Designing a nanobody against a peroxiredoxin

An arginine on a helix supplies the only positively charged side chain at this site on an alphaproteobacterial peroxiredoxin. Nearby lie prolines, aliphatic side chains, a phenylalanine and an aspartate. All structures and binding effects here are predictions from modelled interfaces, not measurements.

Target: MAVDTDTQLRTVEHLTGRDLPPLILPATNGQNVFCTDLAGWSVFYFYPRTSPPNAMPIEGWNEIPGARGCTPQSCGFRDHFEDLKSAGATAVFGVSAQDTDYQREAVDRLRLPFPLISDTGMLFHRTLGLPVFTAAGLTLYGRVTLVTFGNSIKQVFDPVSDPAGNAQTVLAHLKTQQQE

Starting nanobody: EVQLVESGGGLVQPGGSLRLSCAASGRTSSINTMAWFRQAPGQEREFVAGILELIGETLYADSVRGRFTNSRDNSKNTLYLQMNSLRAEDTAVYYCAAINYIIVLDPNSRKLFAYWGQGTLVTVSS

In silico complex, binder last:
């Protein structure tokens, strides 16, 4: 088990009020996402790694807290995507450390109506301190969801203890932002 | 706009050293990634070394690791490449490149750079 728990315990609550870093990262829709150029409300849900149905299992995966749940989380955001847009979200992104070809398998299989962002350089972690862990020699994101307006982080969801319900939690938050 | 001007190229014997400079001017406060690339005749431009501003890390191609050192002088908006233990295969035109964003440095990242210098020739020959 190669998880750096000290880093995870120290970093995420302070992100509210900070700006996104000026990253360019590729996405499954064939375009680059310019993270500071987004208008309106955006949702970034970070996840460790999807498991294609025919892929070899990662040793020790089930023993790592928070590692499981990528498919139900993504399906939750898919199923509530129109609700999120009606509540004001201009964009929804899943973010993980795998390359875009790997992520495209999940987009196609799960029929995701939003892109996944590939962060193979761990740039979000290196600039914002988002939690990561190591499994079978892979460095992977811990499960955190950020809600932003423009380039400003307005809400951090950590821990995401119910990946399947994460989209509904985000939706509830966005609805409170519609109240003036 | 950002303008980049390289200097310091020249002829050097194998085992020798050169220091390249890249002077940036214009709206330089928005630069977040700077890198050196090189291009030998008939080859594609290849990544040599880069620095990510907000992270403060320097990255090197495997072919130059341990021999080249990337550094900068923020007061002069200048990026340096110290090249030691030069070899014939280091012969190339060296280019400085910059972009206003933090990016992953890989072979495809070359296409993301918005600003390029004119290049400076380094020839390593006896």
């Amino acid at each position: 088990m190669a998880v750096d728990t000290d880093t995870q315990l120290r970093t995420v609550e302070h992100l509210t009020g900070r700006d996104l870093p000026p990253l360019i990262l590729p996405a499954t829709n064939g375009q680059n996402v310019f993270c500071t150029d987004l208008a309106g409300w955006s949702v970034f849900y970070f996840y460790p790694r999807t498991s294609p149905p025919n892929a070899m299992p990662i040793e020790g995966w089930n023993e790592i807290p928070g590692a499981r749940g990528c498919t139900p989380q993504s399906c939750g955001f898919r199923d509530h995507f129109e609700d999120l847009k009606s509540a004001g979200a201009t964009a929804v992104f899943g973010v993980s450390a795998q390359d875009t070809d790997y992520q495209r398998e999940a987009v196609d299989r799960l029929r995701l109506p939003f892109p996944l962002i590939s962060d193979t350089g761990m740039l979000f972690h290196r600039t914002l301190g988002l939690p990561v862990f190591t499994a079978a020699g892979l460095t992977l994101y811990g499960r955190v969801t950020l809600v932003t307006f423009g380039n400003s982080i307005k809400q951090v969801f950590d821990p995401v203890s119910d990946p399947a319900g994460n989209a509904q939690t985000v939706l509830a938050h966005l609805k409170t932002q519609q109240q003036e | 706009e950002v303008q980049l001007v390289e200097s310091g190229g020249g002829l050097v014997q194998p085992g020798g050293s050169l220091r390249l400079s890249c002077a940036a001017s214009g709206r330089t406060s928005s630069i977040n990634t700077m890198a050196w690339f090189r291009q030998a005749p008939g080859q594609e431009r290849e990544f040599v070394a880069g620095i990510l501003e907000l992270i403060g890390e320097t990255l090197y191609a495997d072919s130059v690791r341990g021999r080249f050192t990337n550094s900068r002088d923020n007061s002069k908006n200048t990026l340096y490449l110290q090249m030691n233990s030069l070899r014939a295969e280091d012969t190339a035109v060296y280019y400085c490149a910059a972009i206003n964003y933090i990016i992953v440095l890989d072979p495809n990242s070359r296409k993301l750079f918005a600003y390029w210098g004119q290049g400076t020739l380094v020839t390593v020959s006896s």

Numbering is sequential along each chain, not by an antibody scheme. Each candidate changes the binder and is compared with the reference, the best design so far.

1. What follows from changing serine 109 to alanine in CDR3? Prediction: Computed binding stays about level. Neither side chain keeps a steady hold on the target, so the hydroxyl appears dispensable. The starting design remains the reference.

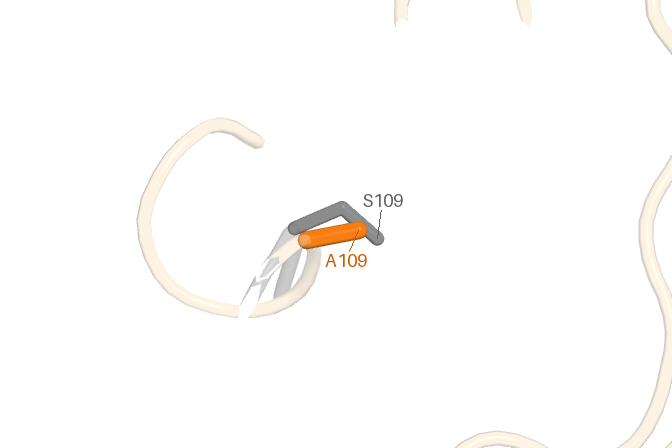
Serine 109 to alanine, with old side chains gray, new ones orange and target residues blue, though none is close enough to appear here. Only one of the repeated predictions is pictured each time, with dashes for its possible hydrogen bonds; the description keeps to bonds found in a majority of the models.

2. How does CDR3 take tyrosine 101 to isoleucine with leucine 112 to asparagine? Prediction: A large loss, with no reliable pose. Tyr101 lies against the target's Pro22, Ile24 and Phe34 and hydrogen-bonds to its Asp37, while Leu112 only grazes target Asn32. Isoleucine has neither ring nor hydroxyl, making it the likelier cause. The reference stands.

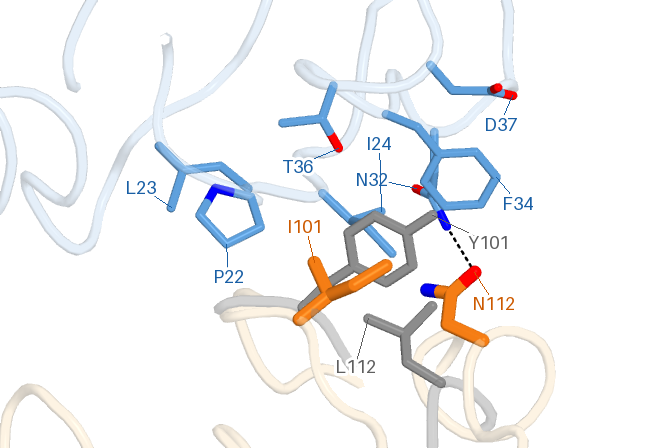
Tyrosine 101 to isoleucine and leucine 112 to asparagine, with target Pro22, Ile24, Asn32, Phe34 and Asp37.

3. What about asparagine 100 to glutamine and isoleucine 103 to lysine, both in CDR3? Prediction: Computed binding falls sharply, and the pose becomes uncertain. Asn100 skims target Pro22, and Ile103 rests on target Ile24. A charge may suit that nonpolar strand residue poorly, though the changes are not separated. Both are dropped.

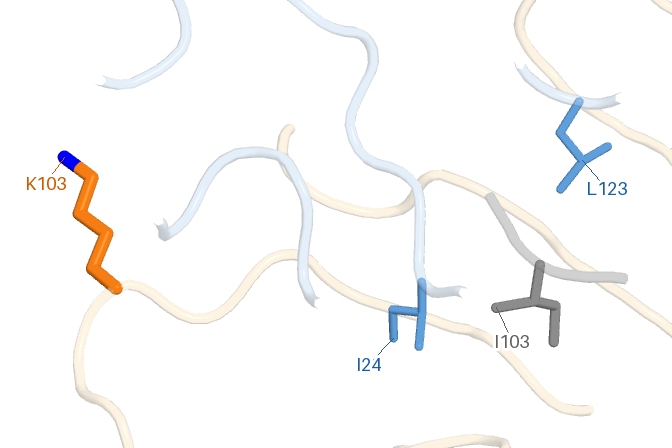
Isoleucine 103 to lysine on the earlier pose, with target Ile24 and Leu123.

4. Suppose asparagine 32 becomes glutamine in CDR1, isoleucine 55 leucine in CDR2, and isoleucine 103 leucine in CDR3? Prediction: The set is predicted to improve binding. The longer Gln32 settles against target Pro22, which asparagine only brushed. Leu55 keeps target Arg126 but loses Thr127, and Leu103 trades firm contact with target Ile24 for light touches on Ile24 and Leu123. No single change can be credited, and all three enter the reference.

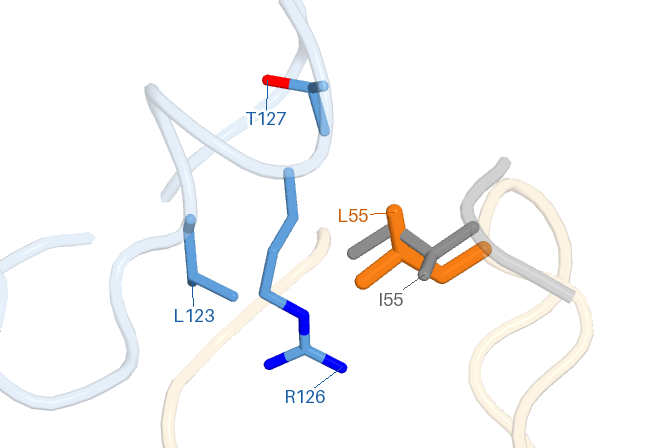
Isoleucine 55 to leucine, with target Leu123, Arg126 and Thr127.

5. What if leucine 55 returns to isoleucine and leucine 103 becomes glycine? Prediction: A large loss. Ile55 regains target Thr127, Gly103 still grazes target Ile24 and Leu123, and new contacts appear elsewhere, but binder Val104 leaves Leu123. The contacts explain little; glycine may make CDR3 too flexible. The reference keeps both leucines.

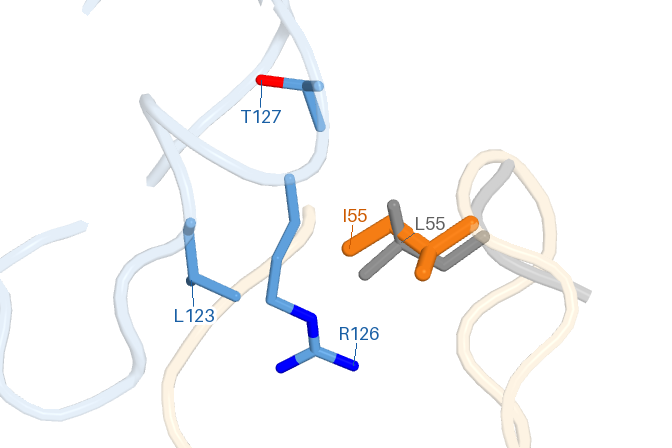
Leucine 55 to isoleucine, with target Leu123, Arg126 and Thr127.

6. What comes of leucine 55 to isoleucine, tyrosine 101 to arginine, isoleucine 102 to histidine and leucine 112 to isoleucine? Prediction: Computed binding drops steeply, and no dependable pose emerges. In the reference, Ile102 makes backbone hydrogen bonds with target Pro22 and Ile24 and nestles against Leu23 and Leu123. Polar replacements there and at Tyr101 plausibly matter more than the two isomer swaps. None is kept.

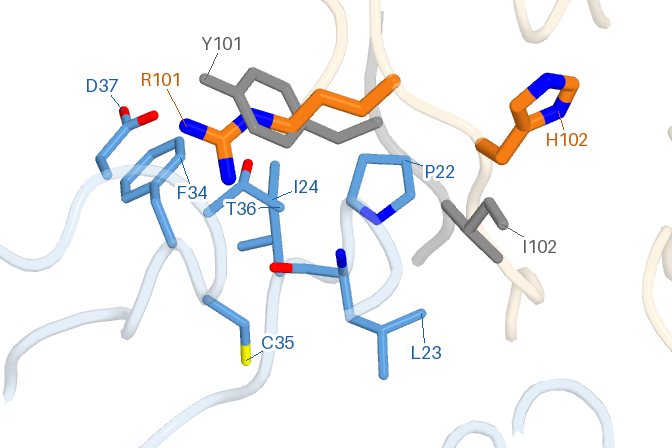
Tyrosine 101 to arginine and isoleucine 102 to histidine on the earlier pose, with target Pro22, Leu23, Ile24, Phe34 and Asp37.

7. Does changing glutamate 53 to leucine in CDR2 matter? Prediction: Computed binding goes up. Neither residue steadily contacts the target, so the contacts give no explanation, although an effect on loop shape or charge is possible. Leu53 joins the reference.

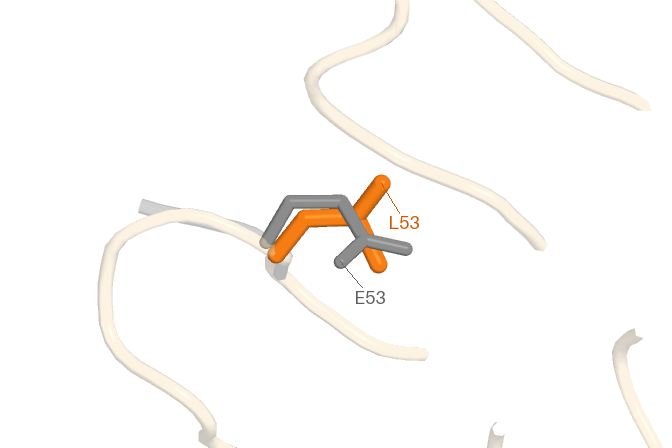
Glutamate 53 to leucine, with no target residue close enough to draw.

8. How do tyrosine 101 to isoleucine and isoleucine 102 to threonine fare together? Prediction: They are predicted to impair binding severely, leaving the pose unresolved. The ring against target Phe34 and the hydroxyl that bonds to Asp37 are removed, and a polar group replaces part of the side chain facing target Leu23 and Leu123. Either could be responsible. The reference is unchanged.

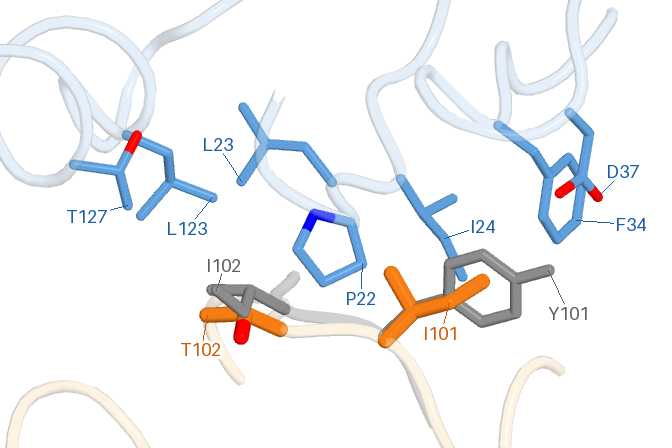
Tyrosine 101 to isoleucine and isoleucine 102 to threonine on the earlier pose, with target Pro22, Leu23, Ile24, Phe34, Asp37 and Leu123.

9. What happens with leucine 52 to glutamate in CDR2 and leucine 103 to aspartate in CDR3? Prediction: A large loss, without a trustworthy pose. Leu52 lightly touches target Arg126, and Leu103 borders target Ile24 and Leu123. Glutamate could in principle pair with the arginine, but shielding carboxylates from water beside nonpolar residues is probably costly. Both leucines stay.

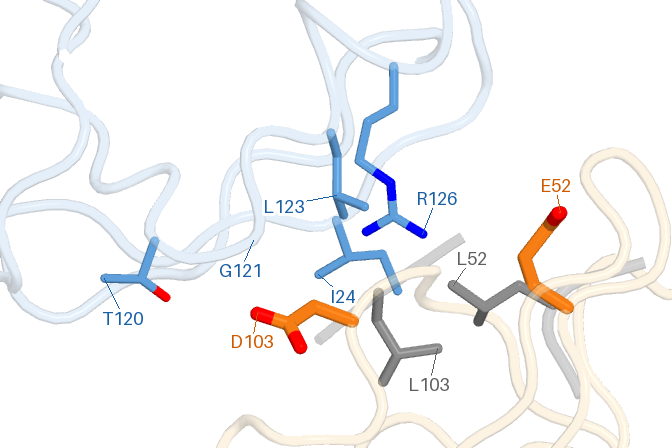
Leucine 103 to aspartate and leucine 52 to glutamate on the earlier pose, with target Ile24, Leu123 and Arg126.

10. And proline 107 to asparagine with phenylalanine 113 to methionine, both in CDR3? Prediction: A gain in computed binding. Neither position has a lasting target contact before or after, and binder Val104 even comes away from target Leu123, so the contacts do not account for it. Both changes are carried forward.

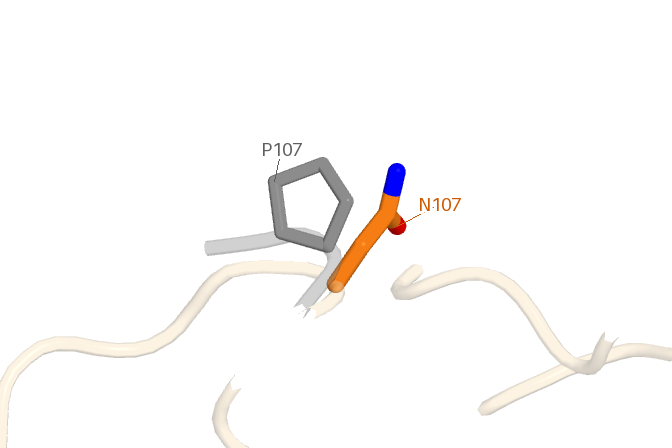
Proline 107 to asparagine, with no target residue close enough to draw.

11. What does changing isoleucine 102 to valine do? Prediction: Computed binding hardly moves. Valine, one carbon shorter, gives up side-chain contact with target Pro22 but keeps both backbone hydrogen bonds and the fit against target Leu23 and Leu123. A smaller branched, nonpolar residue seems sufficient. The reference retains Ile102.

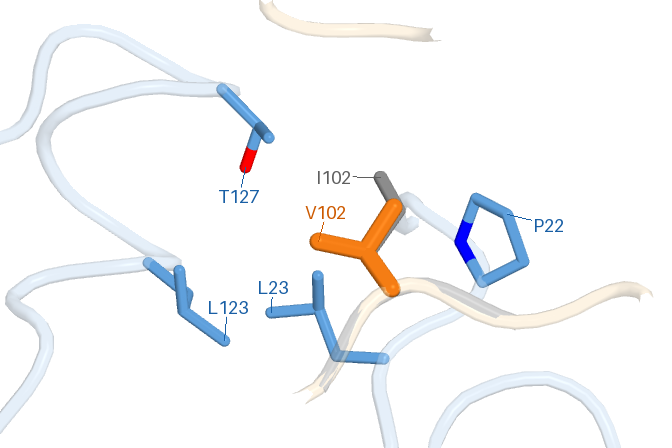
Isoleucine 102 to valine, with target Pro22, Leu23 and Leu123.

12. What is the effect of leucine 55 to glutamate in CDR2? Prediction: Computed binding goes down a long way. Leu55 now lies along target Arg126 and Thr127, whereas glutamate only grazes Arg126 and forms no salt bridge. This spot on the helix apparently favors nonpolar contact over an opposite charge. Leu55 remains.

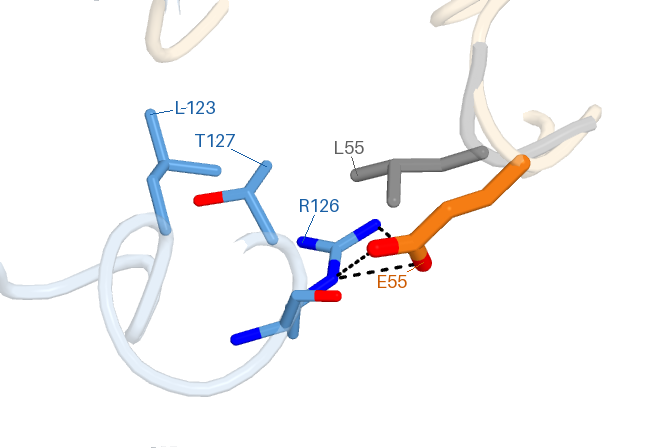
Leucine 55 to glutamate, with target Leu123, Arg126 and Thr127.

13. How about arginine 110 to valine in CDR3? Prediction: Essentially no difference. Neither residue engages the target steadily, which fits the lack of response to removing this charge. The reference keeps Arg110.

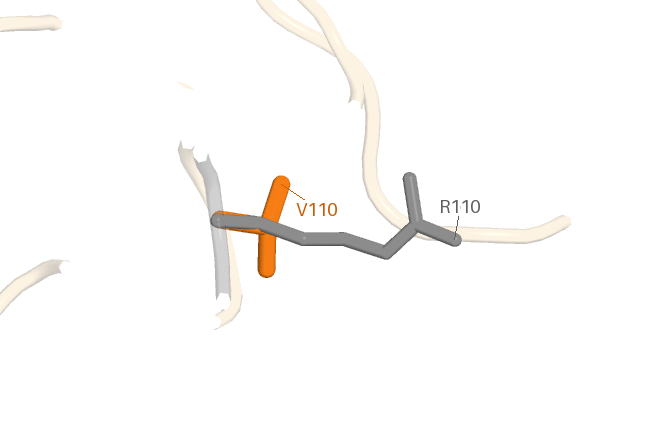
Arginine 110 to valine, with no target residue close enough to draw.

14. Where do asparagine 100 to threonine and isoleucine 102 to serine lead? Prediction: To a large loss and a shifted pose. Thr100 gains a backbone hydrogen bond to target Asn32. Ser102 bonds to the backbone of target Ile24 but loses the bond to Pro22 and all of isoleucine's nonpolar contacts. Binder Gln32 and Tyr101 also leave target Pro22, and Leu55 leaves Arg126. The new bonds and fresh contacts elsewhere apparently cannot compensate. Neither change is kept.

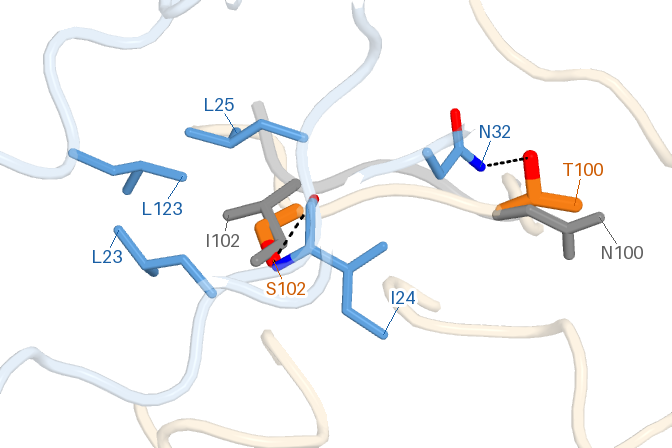
Isoleucine 102 to serine and asparagine 100 to threonine, with the old binder laid onto the new pose beside target Leu23, Ile24, Asn32 and Leu123.

15. What results from serine 30 to lysine in CDR1, glycine 56 to aspartate in CDR2, and isoleucine 99 to leucine with isoleucine 102 to valine in CDR3? Prediction: Computed binding rises. Leu99 sits against target Ile24, which isoleucine only skimmed, and binder Leu54 picks up target Thr127. Val102 behaves as in candidate 11, while Lys30 and Asp56 make no steady contact. Closer nonpolar contact may help, though that is not isolated. All four enter the reference.

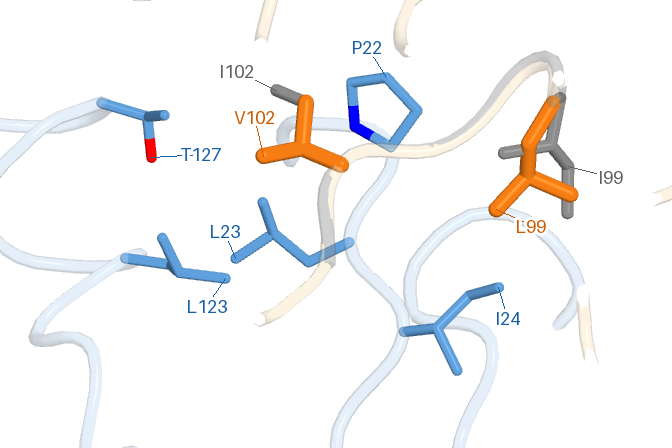
Isoleucine 102 to valine and isoleucine 99 to leucine, with target Pro22, Leu23, Ile24 and Leu123.

16. What about tyrosine 101 to tryptophan, valine 102 to isoleucine and leucine 103 to proline? Prediction: The trio is predicted to impair binding greatly, and the pose is uncertain. Isoleucine served at 102 before, so suspicion falls on its neighbors. Tryptophan is bulkier and lacks the hydroxyl for target Asp37, while proline may distort the backbone beside the bonds to target Pro22 and Ile24. The reference holds.

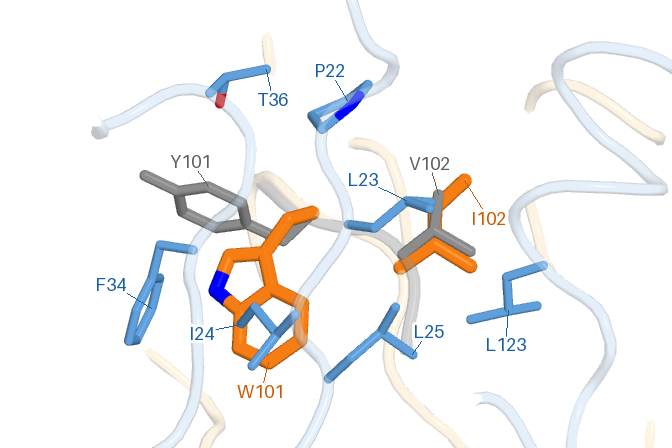
Tyrosine 101 to tryptophan and valine 102 to isoleucine on the earlier pose, with target Pro22, Leu23, Ile24, Phe34 and Leu123.

17. Does serine 109 to alanine act differently in the current reference? Prediction: Computed binding is again about the same. Position 109 still has no steady target contact, although binder Tyr101 no longer presses against target Asp37. Ser109 stays.

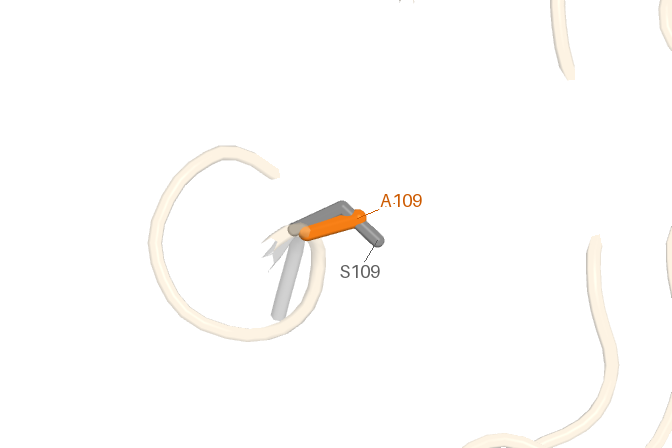
Serine 109 to alanine, with no target residue close enough to draw.

The best design is candidate 15, which includes the changes from candidates 4, 7 and 10. It is predicted to bind far better than the start, with a confidently modelled interface.

Final nanobody: EVQLVESGGGLVQPGGSLRLSCAASGRTSKIQTMAWFRQAPGQEREFVAGILLLLDETLYADSVRGRFTNSRDNSKNTLYLQMNSLRAEDTAVYYCAALNYVLVLDNNSRKLMAYWGQGTLVTVSS

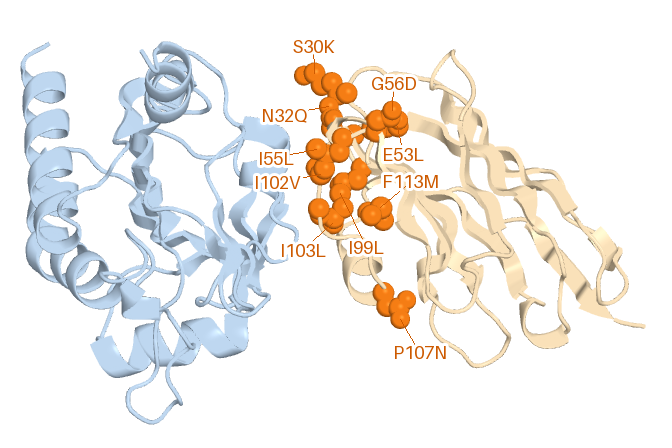
The final complex, with the target pale blue, the binder pale orange and side chains that differ from the start as orange spheres.

The predictions favor a CDR3 that pairs its backbone with target Pro22 and Ile24 through position 102, where valine or isoleucine meets target Leu23 and Leu123. They favor tyrosine at 101, its ring on target Pro22, Ile24 and Phe34 and its hydroxyl toward Asp37. Around this core, binder Leu99 covers target Ile24, Gln32 meets target Pro22, and Leu112 meets target Asn32. On the helix, nonpolar Leu54 and Leu55 of the binder cover target Thr127, with Leu55 also against Arg126, while binder Glu57 supplies the salt bridge to that arginine. Leucine is favored at 53 for reasons the contacts do not reveal.

The clearest thing to avoid is glutamate at 55. Replacing Tyr101, putting a polar residue at 102, or putting a charge, glycine or proline at 103 also accompanies large predicted losses, though always alongside other changes.